# Mutating a nanobody against a ribonuclease P protein

The starting design is a 122-residue nanobody (VHH) with no reliably placed position on its target, the ribonuclease P protein component from Crocinitomicaceae. All structures here, and all judgments of whether binding rises, falls or holds, are computed rather than measured.

Target sequence: MNQGFGKEYKLCSRKIIDALFNEGEGIKSYPFMIRYQITSLPKEIPFQIVITAPKRNFKRAVDRNRIKRLMREVFRKNRHQLEERLQKSNQQLALFIMYTGREMPDYSLIELKLQKALLKLNEALQIEN

Starting design: EVQLVESGGGLVQPGGSLRLSCAASGFTFSDYYMSWVRQAPGKGLEWIGRISYDGSPYYNPSLESLVTISRDNSKNTLYLQMNSLRAEDTATYYCARGEYYGAFFPELLDYWGQGTTVTVSS

Backbone model:
């Protein structure tokens, strides 16, 4: 079981990100918005992800970085079902998750709400062919 | 300093056409996705479309038949061509700069122009 969250999981390809926004699917689960797409990635890993907090809502970089750190930690602890599914189906996933709330969240809020959003994502992937 | 200045708004009759411009300065224009967003009176923001740094546009599907987005990187200018305008197209139109993965989400548009007002009325 890989518990690491290294840079190989960071989605950086402009081409893949562009396709994700143009052709990908969306999930809304307040305070999160998710875009996702089953697609080939440049590395032999089950997924690559963008985790973000928007500059328009949080002007200070320190606030955005704190939100992103909380989201990464919760995602890291809750990624196993998604990763196992992708590995068994031999699929790769491009993933984008944005915090859309206006208030600074604490860990408990992120944990509760992101777990719910990830449940919706896993359900959506079970239906898609 | 990043600056985005829209122009070309005004009064137009139904069925008419209008071309909006957005002059950009204070950043390397060709490195950024650019977006058009509008806000009708008393309504929320409606995303019109975005254009990648190489000029490939992507549109809100509900507006795709009415609009064309283009850019001229040599002039640091973004354009919005609108055709067959209707009263429901009355709005303030904003030019905005996005991060690389652009802007289904207005929250990812970090700099906005002041807007230019388009009024469609007979």

Numbering is sequential along each chain, not an antibody scheme. All mutations are in the binder.

## 1. Y58L and F104Q

This mutant replaces two aromatic residues, Tyr58 in CDR2 and Phe104 in CDR3, neither with assignable contacts. With both mutations applied, binding is presumably reduced. The binder's placement stays uncertain, so contacts offer no explanation.

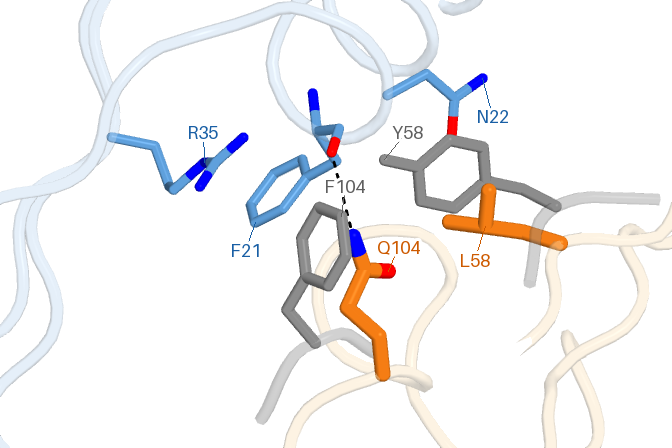
F104Q and Y58L near target Phe21, Asn22 and Arg35, with old side chains gray, new ones orange and target residues blue. Throughout, dashed lines are the polar contacts of just the one model drawn; the text goes by what most predictions agree on, which may be fewer bonds.

## 2. D31Q and E107V

The starting design loses two negative charges, Asp31 in CDR1 and Glu107 in CDR3, whose partners are unknown. Predicted affinity declines. Either charge might help against this basic target, but no dependable structure supports that inference.

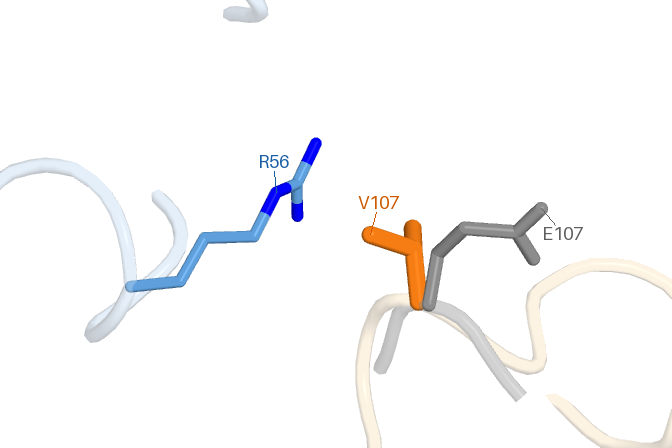
E107V near target Arg56, with the old binder laid onto the new pose.

## 3. Y53I, L108K and L109T

Tyr53 in CDR2 becomes isoleucine, while Leu108 and Leu109 in CDR3 become charged and polar, respectively. This mutant's computed affinity seems lower than the starting design's. Lost hydrophobic surface is a possible cause, though the mutations cannot be separated.

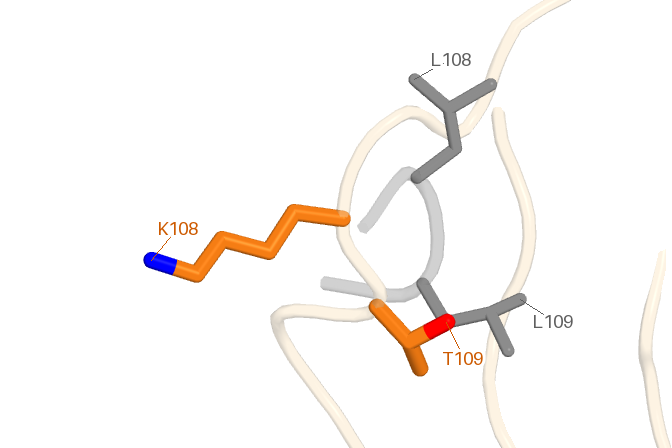
L108K and L109T, with the old binder laid onto the new pose and no target residue close enough to draw.

## 4. F104W, L108D and Y111L

Within CDR3, Phe104 gains a larger ring system, Leu108 turns acidic and Tyr111 loses its ring. The expected effect on affinity is detrimental. No settled pose emerges to show why.

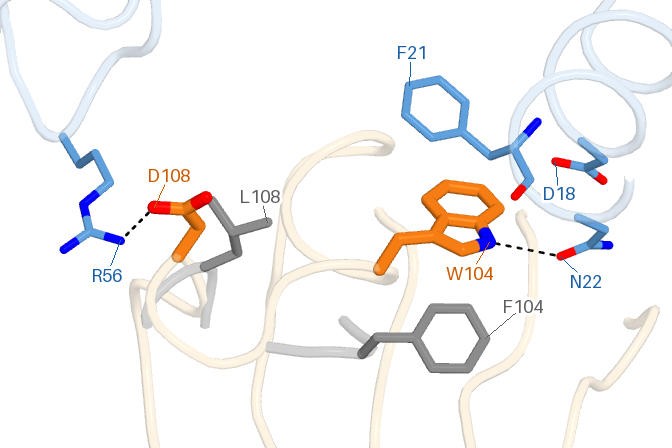
L108D and F104W near target Asp18, Phe21, Asn22 and Arg56, with the old binder laid onto the new pose.

## 5. Y58S, P106E and L108W

Tyr58 in CDR2 shrinks to serine, while CDR3 exchanges rigid Pro106 for glutamate and Leu108 for bulky tryptophan. The mutant is dropped, as it is predicted to bind worse. Its contacts are again too uncertain to interpret.

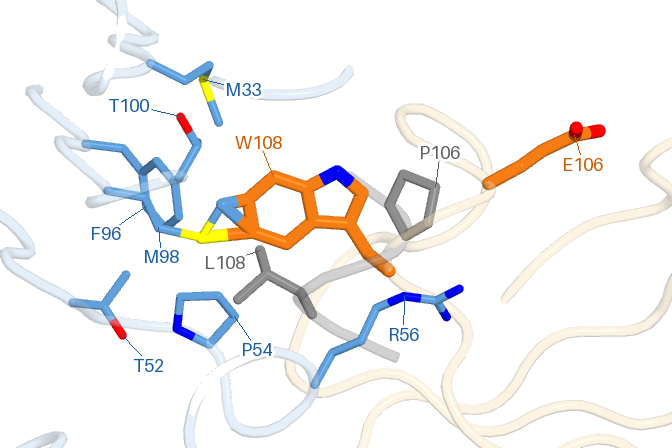
L108W and P106E among target Met33, Thr52, Pro54, Arg56, Phe96 and Met98.

## 6. F104N

Phe104 in CDR3, still without a known partner, becomes a small, polar asparagine. The binder is modelled to engage the target less tightly than the starting design, which remains the best design so far. The loss belongs to this one mutation, but its structural cause is unclear.

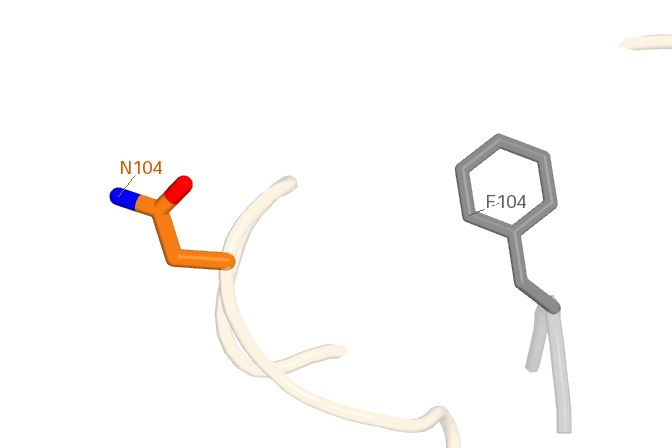
F104N, with the old binder laid onto the new pose and no target residue close enough to draw.

## 7. Y101P

Tyr101 in CDR3, which has no assignable contacts, becomes proline. With Y101P applied, predicted binding is greatly enhanced, and this becomes the best design so far.

The binder now adopts a defined pose, with Pro101 against Ile17 and Phe21 on a target helix. Proline restricts the backbone and offers a compact nonpolar ring, so it plausibly both shapes CDR3 and fits this hydrophobic patch better than tyrosine.

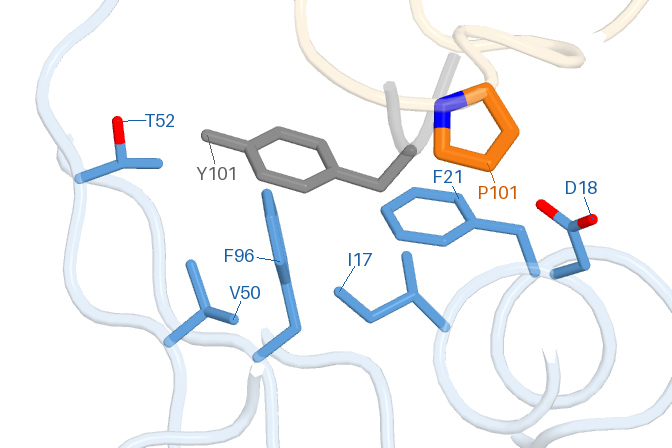
Y101P among target Ile17, Asp18, Phe21, Val50, Thr52 and Phe96.

## 8. P106L

Pro106 in CDR3, which only grazes target Arg56, becomes leucine. Computed affinity shows little departure from the best design so far, and the mutation is not kept. Leucine makes the same glancing contact, suggesting that neither side chain contributes much.

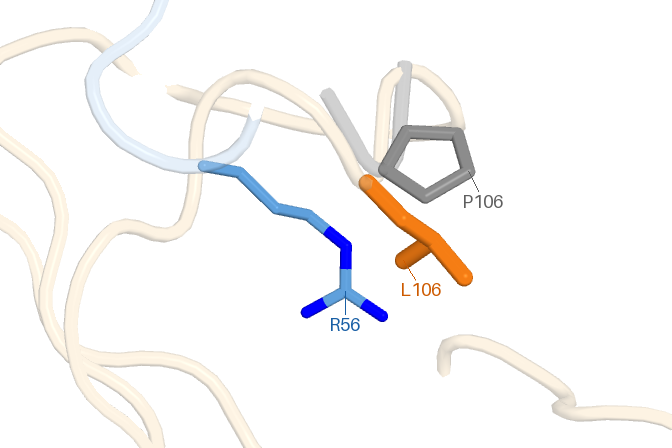
P106L beside target Arg56.

## 9. R50L, Y100F and L108H

Arg50 in CDR2 brushes target Asp18 and Asn22. In CDR3, Tyr100 rests on target Val50 and Phe96, and Leu108 on target Phe21, Phe96 and Met98. With all three replaced, predicted affinity appears far lower than that of the best design so far.

The defined pose disappears. Polar histidine may suit Leu108's hydrophobic surroundings poorly, but losing the arginine's charge or the tyrosine's hydroxyl could also be responsible.

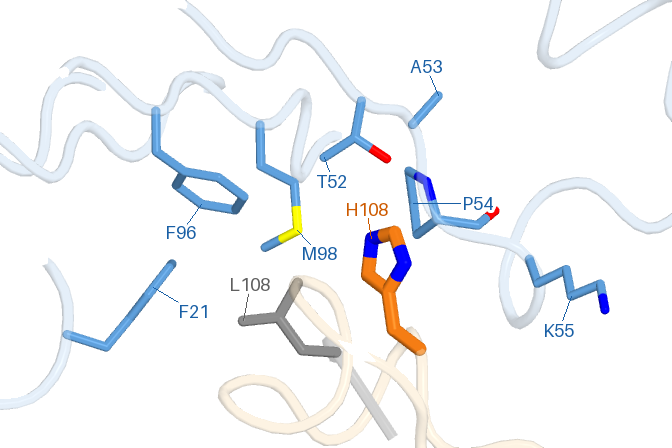
L108H among target Phe21, Thr52, Pro54, Lys55, Phe96 and Met98.

## 10. F105W and P106L

Phe105 in CDR3, lying against target Phe21, Met33 and Arg35, becomes tryptophan, and Pro106, near target Arg56, again becomes leucine. The predicted effect on affinity is beneficial, and both mutations are carried forward.

Trp105 keeps the old contacts and also reaches target Ile34 and Phe96, while Leu106 still only skims target Arg56. Since P106L alone changes little, tryptophan probably supplies the gain by covering more of the target's strands.

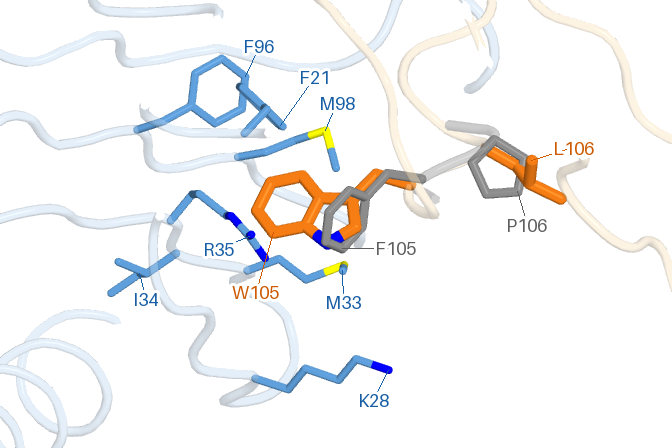
F105W and P106L with target Phe21, Met33, Ile34, Arg35, Phe96 and Met98.

## 11. F104P

Phe104 in CDR3, which makes no lasting contact with the target, becomes proline. The prediction is essentially no gain and no loss, so the mutant is set aside. Proline finds no partner either, suggesting that the aromatic ring is dispensable in this pose.

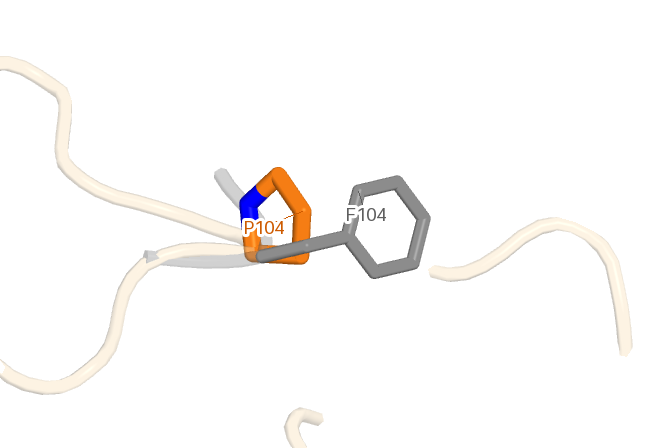
F104P, with no target residue close enough to draw.

## 12. Y53T, A103T and F104P

Tyr53 in CDR2 leans on target Arg14. In CDR3, Ala103 lightly touches target Phe21, and Phe104 has no regular partner. The binder bearing all three mutations is predicted to engage the target more tightly and becomes the best design so far.

Thr53 retains the contact with target Arg14, while Thr103 and Pro104 make no consistent contact. Elsewhere, binder Tyr100 gains packing against target Ile17, and binder Ser52 loses a hydrogen bond to target Asp18. The loops may be settling differently. F104P alone is about neutral, which points toward the threonines without singling out either.

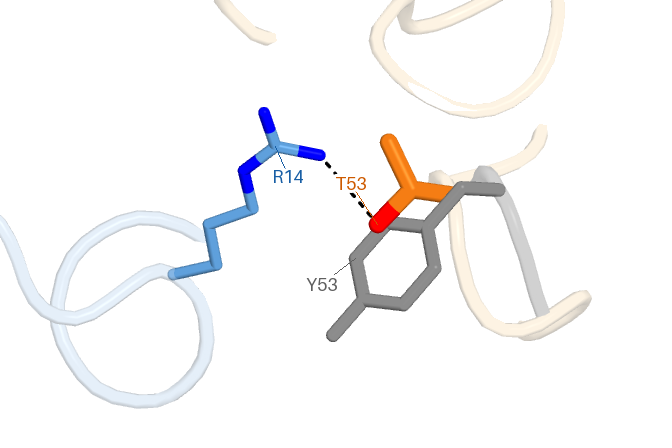
Y53T beside target Arg14.

## 13. R50N, S52F and R97N

In CDR2, Arg50 now hydrogen-bonds to target Asn22, and Ser52 just reaches target Asp18. Arg97 in CDR3 sits near the similarly charged target Lys55. With the three mutations applied, binding is expected to fall sharply, and none is kept.

Neither asparagine holds a target contact, and Phe52 presses against target Asp18. Losing a hydrogen bond and crowding a carboxylate with a nonpolar ring may outweigh any relief of charge repulsion.

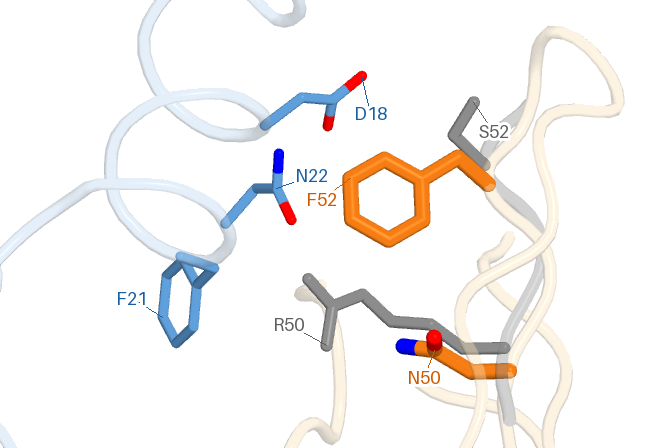
S52F and R50N near target Asp18, Phe21 and Asn22.

## 14. Y58L

Tyr58 in CDR2, which lies against target Asn22, becomes leucine. Computed affinity declines from the best design so far, so tyrosine stays.

Leu58 still meets target Asn22, and binder Trp105 picks up target Ile34 again, so the contacts alone do not explain the decline. A flat aromatic ring may suit the asparagine's amide better than a branched chain does.

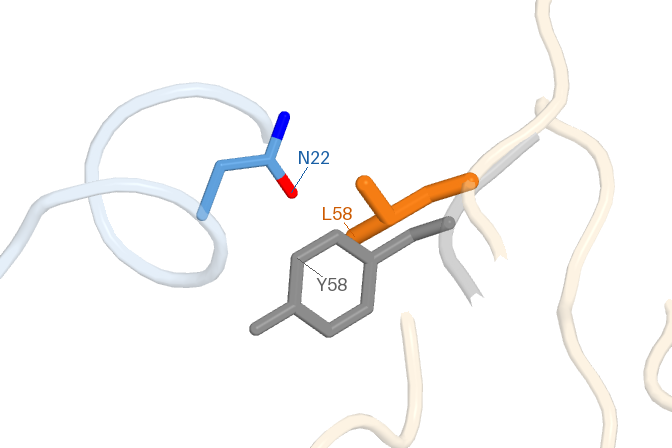
Y58L beside target Asn22.

## 15. T53Y, P101Y and W105Y

Three binder residues become tyrosine: Thr53, which touches target Arg14; Pro101, on target Ile17 and Phe21; and Trp105, on target Phe21, Met33 and Arg35. Modelled affinity appears far lower than that of the best design so far.

The binder can no longer be placed reliably. Undoing Y101P is the likeliest cause, given its earlier effect alone, though the other mutations may contribute.

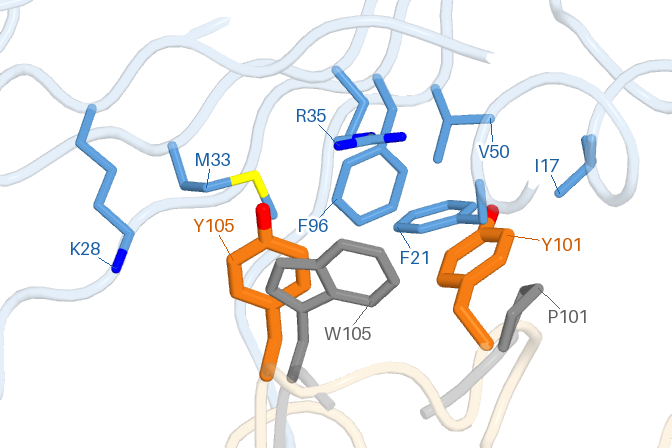
W105Y and P101Y among target Ile17, Phe21, Met33, Arg35, Val50 and Phe96.

## 16. G98F, T103S and W105Y

In CDR3, Gly98 and Thr103 lack stable target contacts, while Trp105 covers target Phe21, Met33 and Arg35. The predicted effect of replacing them is strongly detrimental, and the mutant is discarded.

The pose is lost even with Pro101 present. Phenylalanine may disrupt a loop shape that needs glycine, or tyrosine may cover the patch less well than tryptophan. Neither is tested alone.

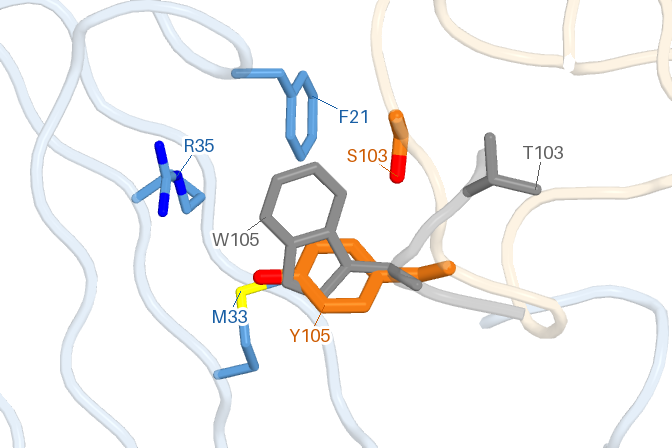
W105Y and T103S near target Phe21, Met33 and Arg35.

## The final design

The overall best is mutant 12, carrying Y53T, Y101P, A103T, F104P, F105W and P106L. It is predicted to bind far better than the start, with moderate confidence in its interface.

Final sequence: EVQLVESGGGLVQPGGSLRLSCAASGFTFSDYYMSWVRQAPGKGLEWIGRISTDGSPYYNPSLESLVTISRDNSKNTLYLQMNSLRAEDTATYYCARGEYPGTPWLELLDYWGQGTTVTVSS

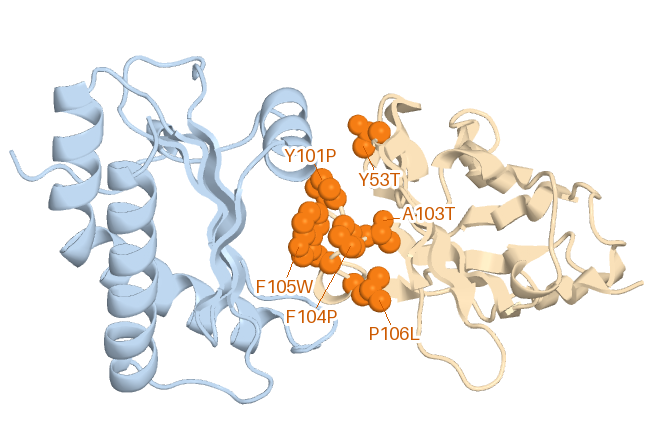
The final complex, with the target pale blue, the binder pale orange and side chains that differ from the start as orange spheres.

## What this target wants

The predictions favor a CDR3 that covers the hydrophobic surface formed by target Ile17, Phe21, Met33, Val50, Phe96 and Met98. The clearest preference is proline at binder position 101, followed by tryptophan at 105. Binder Tyr100 and Leu108 add aromatic and aliphatic packing, though neither is varied alone. Once the pose is established, positions 104 and 106 tolerate the replacements tried.

Polar contacts surround this modelled core. Binder Tyr33 and Arg50 hydrogen-bond to target Asp18 and Asn22, respectively, and binder Asp110 forms a salt bridge with target Lys55. The backbones of binder Asp31 and Leu106 hydrogen-bond to target Arg14 and Arg56. In CDR2, threonine suffices at 53, and tyrosine is favored over leucine at 58.

The predictions argue against tyrosine at binder position 101. More tentatively, because the evidence comes from combined mutations, they disfavor polar or charged residues at 108, tyrosine at 105, bulky rings at 52 or 98, and removal of Arg50.